# Shaping a minibinder against a desulfoferrodoxin domain protein

The target is a bacterial desulfoferrodoxin ferrous iron-binding domain-containing protein, or possibly one domain of it: MKKFFLLVSSIFFLAATAFADPPHFIKASYSKNRQEMNIAVEHMVNDPSKHFVKEVILSRGGEVIAKKEFDFQTSRRQQTMPPIKFAAQDGDEISVRAICNVKGEYETKISVKQIQKK

The starting design is a 64-residue minibinder: GETIKFKNLNEFYQYADENEDELRRLMGIKDPFTFDDRDRYLREYRGFDLDVMDKQKPFYVRFP

The two are predicted to dock like this:
């Protein structure tokens, strides 16, 4: 009884510490004038060559528009990439999903629209 | 000046994309505008602390 309880407690404690490092924000904007999306993924890592955003997936209405794959991260704080060219109209919702190579992901949605200046 | 409500930080980034020439001129930036430049505008010209800001919630920016 006591030996079994101690083993279970140790397992739970160790498992809880192994999984805390998903991406935490996606900076994203679509430019209608340039017909492109700009993306940067905030992801805090100690070693960008070993721990990084491995994939960024853009989709619209369940259809994949683009995939970007990486085998390292741009810096300890973020993954960056060149602009992604594609056509979109006002009212389109673009899903951007970033996947860590170890574990975890983050997703955001961008509504395509013009922010008018008066 | 005008005050514009942004639904979240990414909506401000869309505004900055559409107004890049004006913002670059104001900031004295000659190179293409980056996300770091957009963040610097909010921090240095509008007084936001992006480290404590909730990036998913609405906020207001007053433009001179």

The site combines a surface of β-strands, including target F25 through S31 and N38 through E42, with the target's tail, K113 to K118. The binder's first helix spans both. Its second helix brings F35 and D39 up to target K27, and a loop places K55 by target E42 and Q56 by target Y106.

All structures and effects on binding described here are computed predictions, not laboratory measurements. Each variant is built on and compared with the working design, the best one so far.

## The first helix and the target's tail

Q14Y/N19Y is predicted to weaken binding. Binder Q14 rests against target S29, whereas the tyrosine reaches to target K113 and hydrogen-bonds to its backbone. Position 19 has no stable contact in either form. Binder E11 loses touch with target I115, so the added bulk may disturb the fit along the tail.

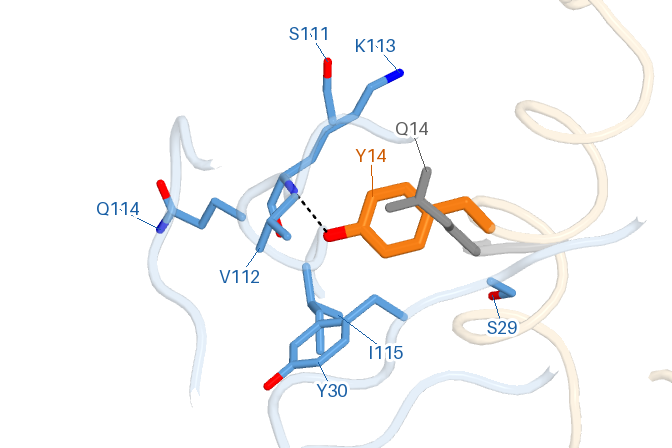
Q14Y near target S29 and K113, with the old side chain in gray, the new one in orange and target residues in blue. Throughout, dashed lines are the polar contacts of just the one model drawn; only those that persist from model to model count as bonds in the text.

With E18D/Q56N, predicted affinity rises, and this becomes the working design. The shorter D18 stays against target Q114 but moves its hydrogen bond to the backbone of target I115, while N56 preserves the bond to target Y106. Binder Q14 also gains bonds to the backbone of target Y30 and K113. The helix may be better seated, though neither change can take the credit alone.

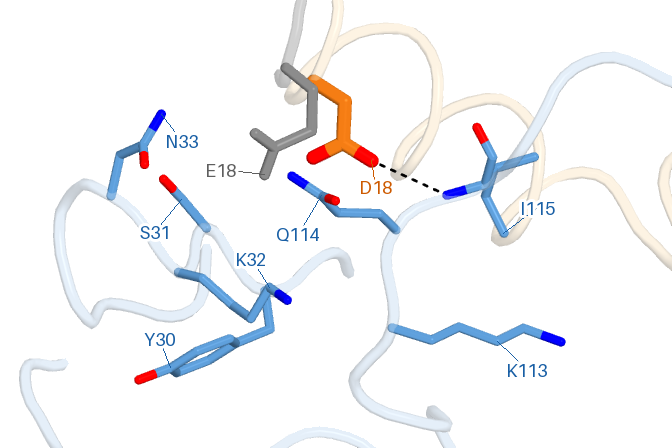
E18D beside target K113, Q114 and I115.

## The strand surface and its borders

Predicted affinity falls with E11D/F35E. Aspartate keeps the charge of binder E11 but apparently lacks its reach, losing the salt bridge to target K113 and the contact with target I115. Binder F35 covers target K27, A28, N38, I39 and A40, and of that patch glutamate retains only N38.

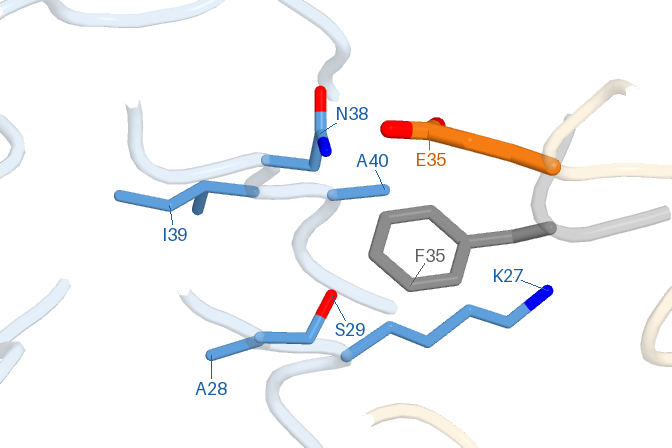
F35E over target K27, A28 and N38 through A40.

F6M/Y13Q also lowers predicted affinity. Methionine does not maintain the contact that binder F6 makes with target I115, and Q13 merely grazes the strand where Y13 lies against target K27. Both changes replace a broad, rigid ring with a flexible chain, which probably covers these surfaces less well.

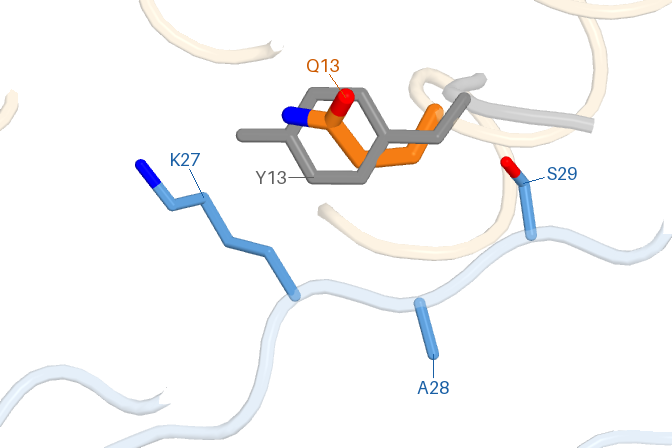
Y13Q alongside target K27, A28 and S29.

Q14N/E20L is predicted to weaken binding greatly. Binder Q14 links the backbones of target Y30 and K113, but asparagine, a methylene shorter, reaches only the former. Leucine cannot replace the salt bridge from binder E20 to target R34, and binder D18 loses its bond to target I115.

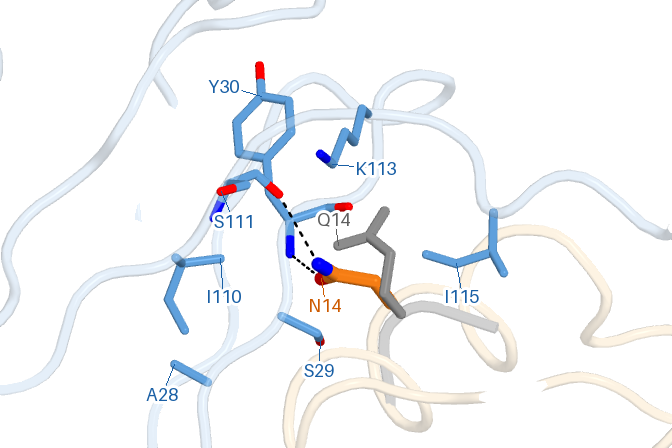
Q14N among target S29, Y30, K113 and I115.

For N10W/K55N, predicted affinity falls steeply. The variant has no reliably modelled position on the target, so only the old contacts offer clues. Binder N10 hydrogen-bonds to the backbone of target I26 and A28, a close fit that tryptophan is unlikely to reproduce. K55N also removes the charge that pairs with target E42.

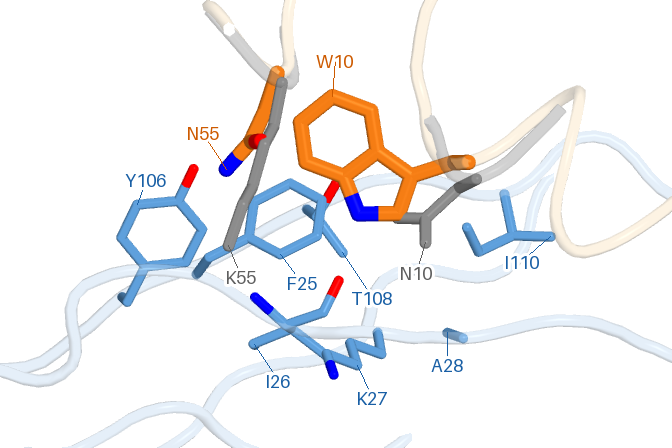
N10W/K55N laid onto the earlier design's pose, near target F25 through A28 and Y106.

Q14S/D39W brings a large fall in predicted affinity. Like asparagine, serine at 14 holds the backbone of target Y30 but lets go of target K113 and I115. W39 leans on target K27 without the salt bridge that aspartate supplies. New contacts from binder D17 and D18 to target S31 apparently do not compensate.

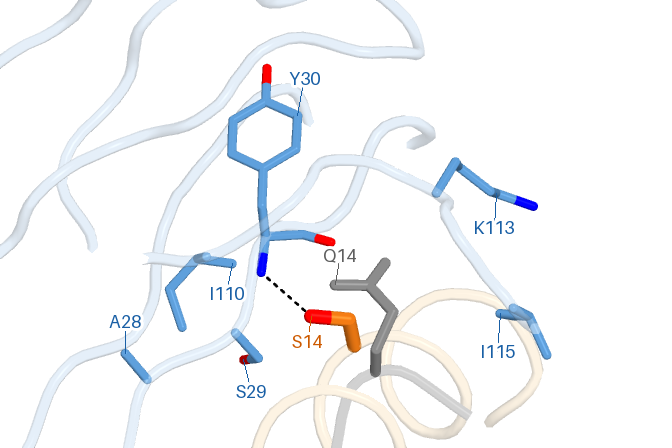
Q14S with target S29, Y30 and K113.

## Along the tail

D18R/N56F is predicted to weaken binding sharply. Arginine puts a long, positive side chain beside a lysine-rich tail and only brushes target Q114 and I115, giving up the aspartate's hydrogen bond. F56 meets target F25 but cannot keep the hydrogen bond to target Y106. The salt bridge from binder E11 to target K113 disappears too.

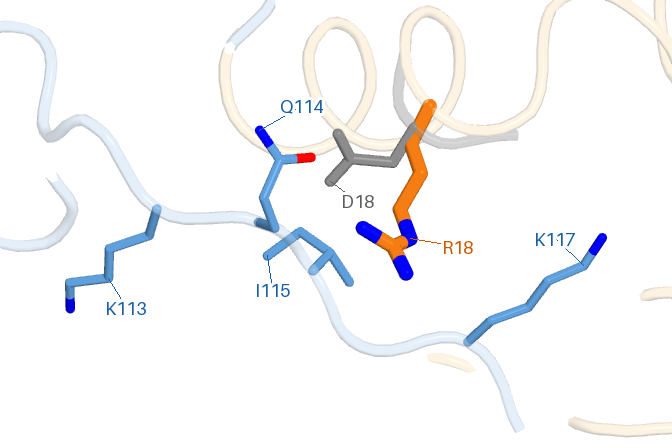
D18R near target Q114, I115 and K117.

D18E/D31E leaves predicted affinity about level, and the working design stays. E18 still touches target Q114 but loses the bond to the backbone of target I115, while position 31 makes no lasting contact as either acid. That bond therefore seems dispensable in this setting.

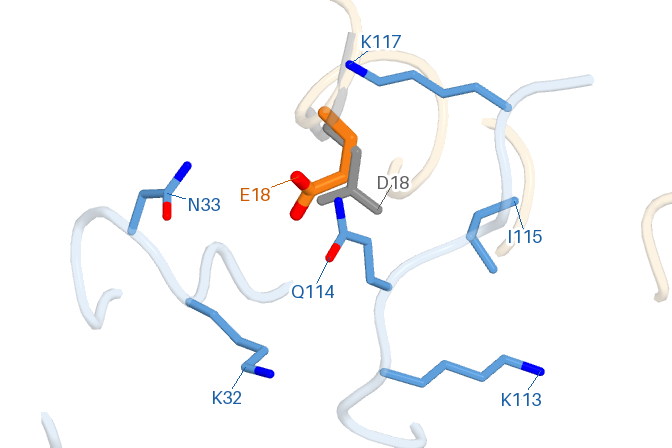
D18E next to target K113, Q114 and I115.

With E2W/N10A, predicted affinity drops a long way, and the complex cannot be modelled with confidence. Binder E2 had rested against target K117, and alanine lacks the amide with which N10 grips the target strand. Both variants that replace N10 lose a defined pose, which suggests an anchoring role, although each carries a second change.

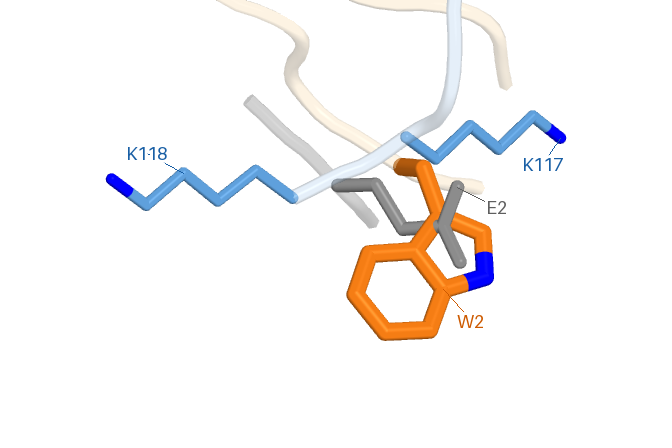
E2W laid onto the earlier design's pose, beside target K117 and K118.

## Around target K27 and S29

Y13H/D36S is predicted to weaken binding. Histidine still lies against target K27, though with a smaller ring, and serine loses the faint contact of binder D36 with that lysine. The cost may be partly indirect: binder D17 loses its hydrogen bond to target S29, and binder D39 now sits near the like charge of target E42.

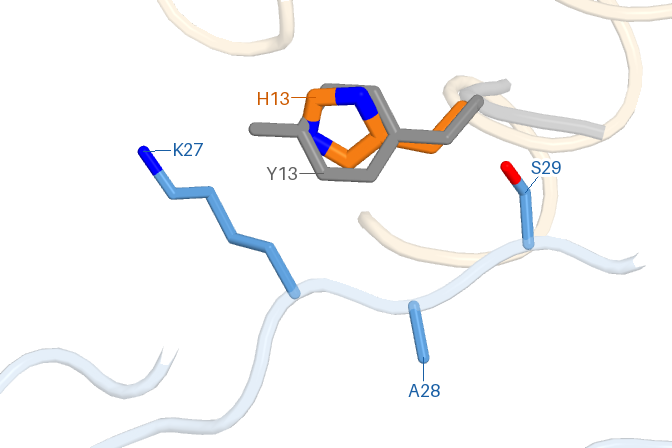
Y13H beside target K27, A28 and S29.

Predicted affinity falls markedly with F35Q/D36N. Glutamine touches only target K27 out of the whole patch under F35, and N36 makes no stable contact. Since a neutral replacement at 35 loses coverage just as glutamate does, the flat hydrophobic ring is probably what suits this surface.

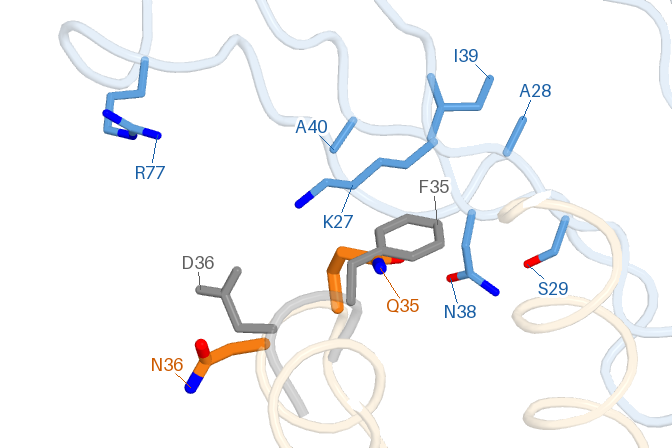
F35Q/D36N facing target K27, N38 and A40.

L9F/D17T is predicted to strengthen binding, and both changes are carried forward. F9 keeps leucine's contact with target F25, now pairing aromatic rings. T17 preserves the hydrogen bond to target S29 and adds contact with target S31. Each plausibly improves the packing around an existing interaction, but their shares cannot be separated.

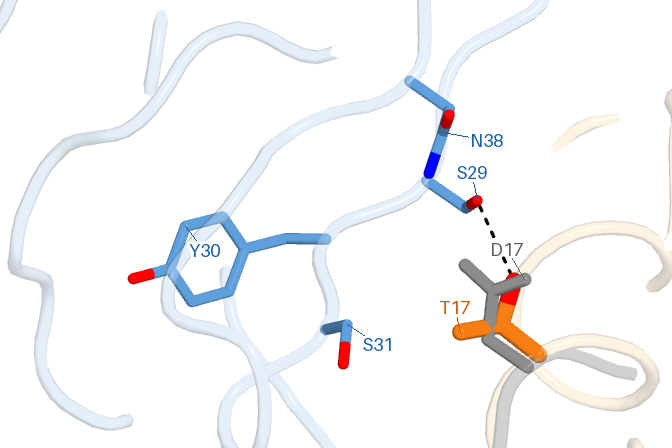
D17T with target S29, Y30 and S31.

Y15D/F35E sends predicted affinity far down. Binder Y15 lies against target I115 and K117, and aspartate holds neither. E35 reaches target K27 and A40, again only part of the phenylalanine's footprint. Binder E11 and Q14 also come away from target I115, so packing is lost on both strands and tail.

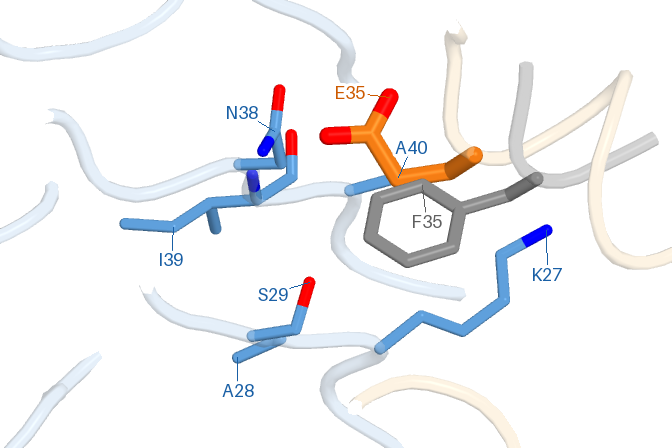
F35E near target K27, N38 and A40.

## The end of the tail and the flanking contacts

Y15W/E22Y is predicted to weaken binding. Tryptophan keeps contact with target I115 but exchanges target K117 for K118. Y22 also settles by target K118, giving up the salt bridge from binder E22 to target K117. Extra aromatic surface seems a poor trade for that hold.

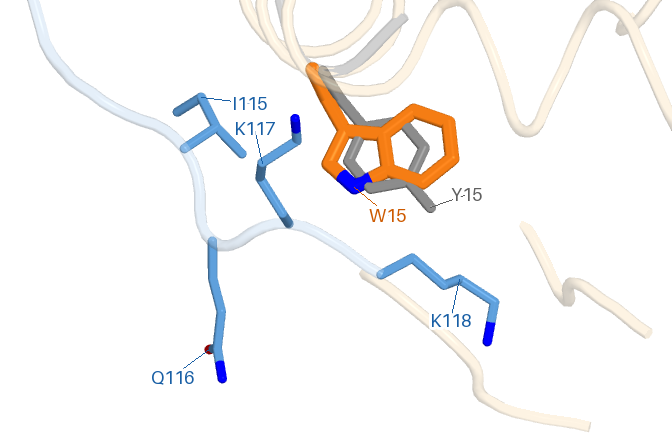
Y15W along target I115 through K118.

Predicted affinity rises with R38Q/F63I, which becomes the working design. Binder F63 has no stable target contact, whereas I63 rests against target K117, and the backbone of binder P64 gains a hydrogen bond to the same residue. Q38 loses only arginine's glancing contact with target S29. The new tail contacts could explain the gain, as could removing a positive charge near a basic surface.

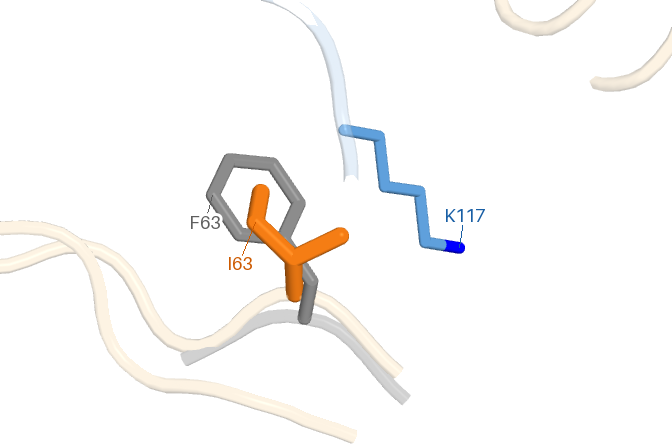
F63I beside target K117.

E11Q/N56F lowers predicted affinity. Glutamine stays against target I115 but lacks the charge for a salt bridge with target K113. F56 retains asparagine's contact with target F25 while losing the hydrogen bond to target Y106. Binder F9 and N10 also slip off target F25, so the added ring may disturb its neighbours.

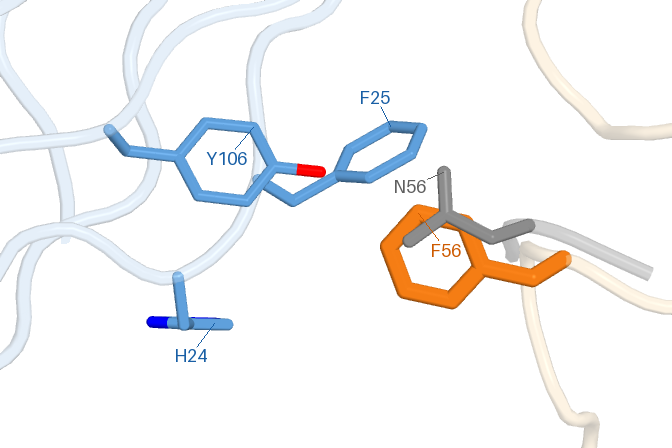
N56F near target H24, F25 and Y106.

D18E/Q38M is predicted to weaken binding. E18 bonds to the backbone of target Q114 and I115, but the bond from the D18 backbone to target Q116 is gone. Neither residue at 38 engages the target. Binder E11 and Q14 both release target K113, suggesting that the longer acid shifts the tail.

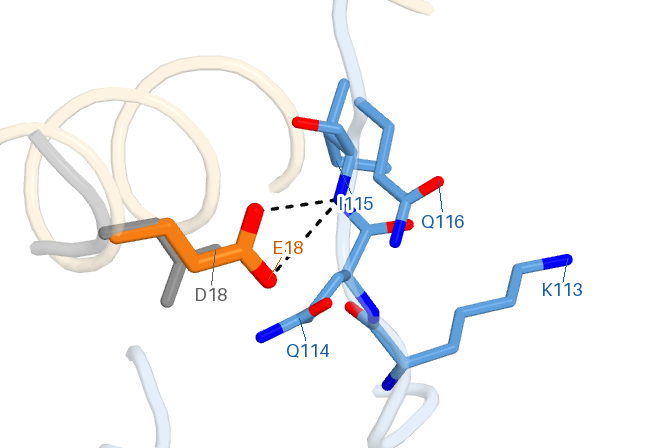
D18E alongside target K113 through Q116.

With Y13F/D18E, predicted affinity also falls. Phenylalanine keeps the contact with target K27 despite lacking the hydroxyl. E18 holds only target Q114, and binder Q14 and N19 lose bonds to the tail's backbone. Glutamate at 18 was tolerated earlier, so either it matters more with the tail more fully engaged, or the accompanying changes carry the cost.

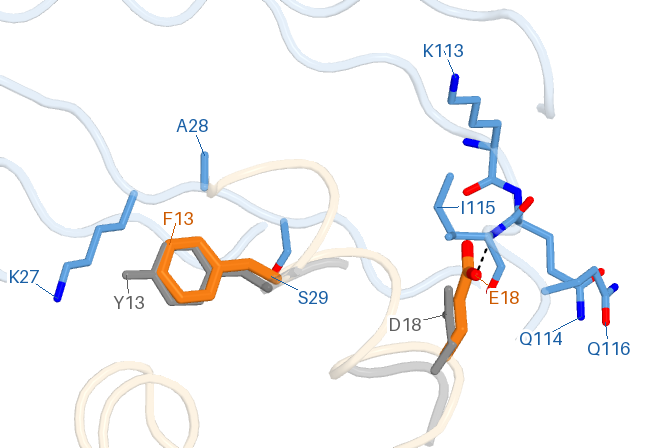
Y13F/D18E with target K27 through S29 and K113 through Q116.

## The whole interface

The best design carries L9F/D17T/E18D/R38Q/Q56N/F63I and is predicted to bind far more strongly than the start: GETIKFKNFNEFYQYATDNEDELRRLMGIKDPFTFDDQDRYLREYRGFDLDVMDKNKPFYVRIP

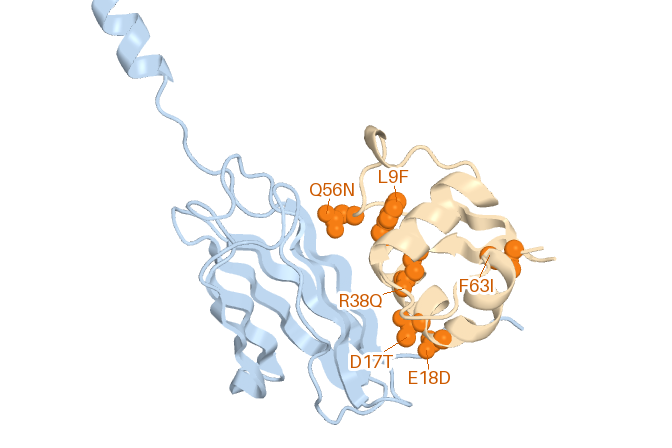
The final complex, with the target in pale blue, the binder in pale orange and side chains that differ from the start as orange spheres.

The predictions favor a binder that ties the target's strands to its tail, although paired changes make each individual preference an inference. At the centre are amides of the right length to bond to exposed backbone: asparagine at binder position 10 for target I26 and A28, and glutamine at 14 to span target Y30 and K113. Compact polar residues suit the neighbouring sites, with T17 at target S29, D18 at target I115 and N56 at target Y106.

Around these, the predictions favor nonpolar cover: F35 over the patch around target A28 and A40, Y13 along target K27, F9 on target F25, Y15 on target I115 and I63 by target K117. Acids at binder positions 11, 20 and 39 pair with target K113, R34 and K27, respectively.

The changes to avoid are those that accompany lower predicted affinity: replacing N10, shortening or enlarging Q14, exchanging interface rings for polar side chains, removing the paired acids, and putting arginine at 18 or phenylalanine at 56. On this target, added bulk is not predicted to repay a lost salt bridge or a well-placed hydrogen bond.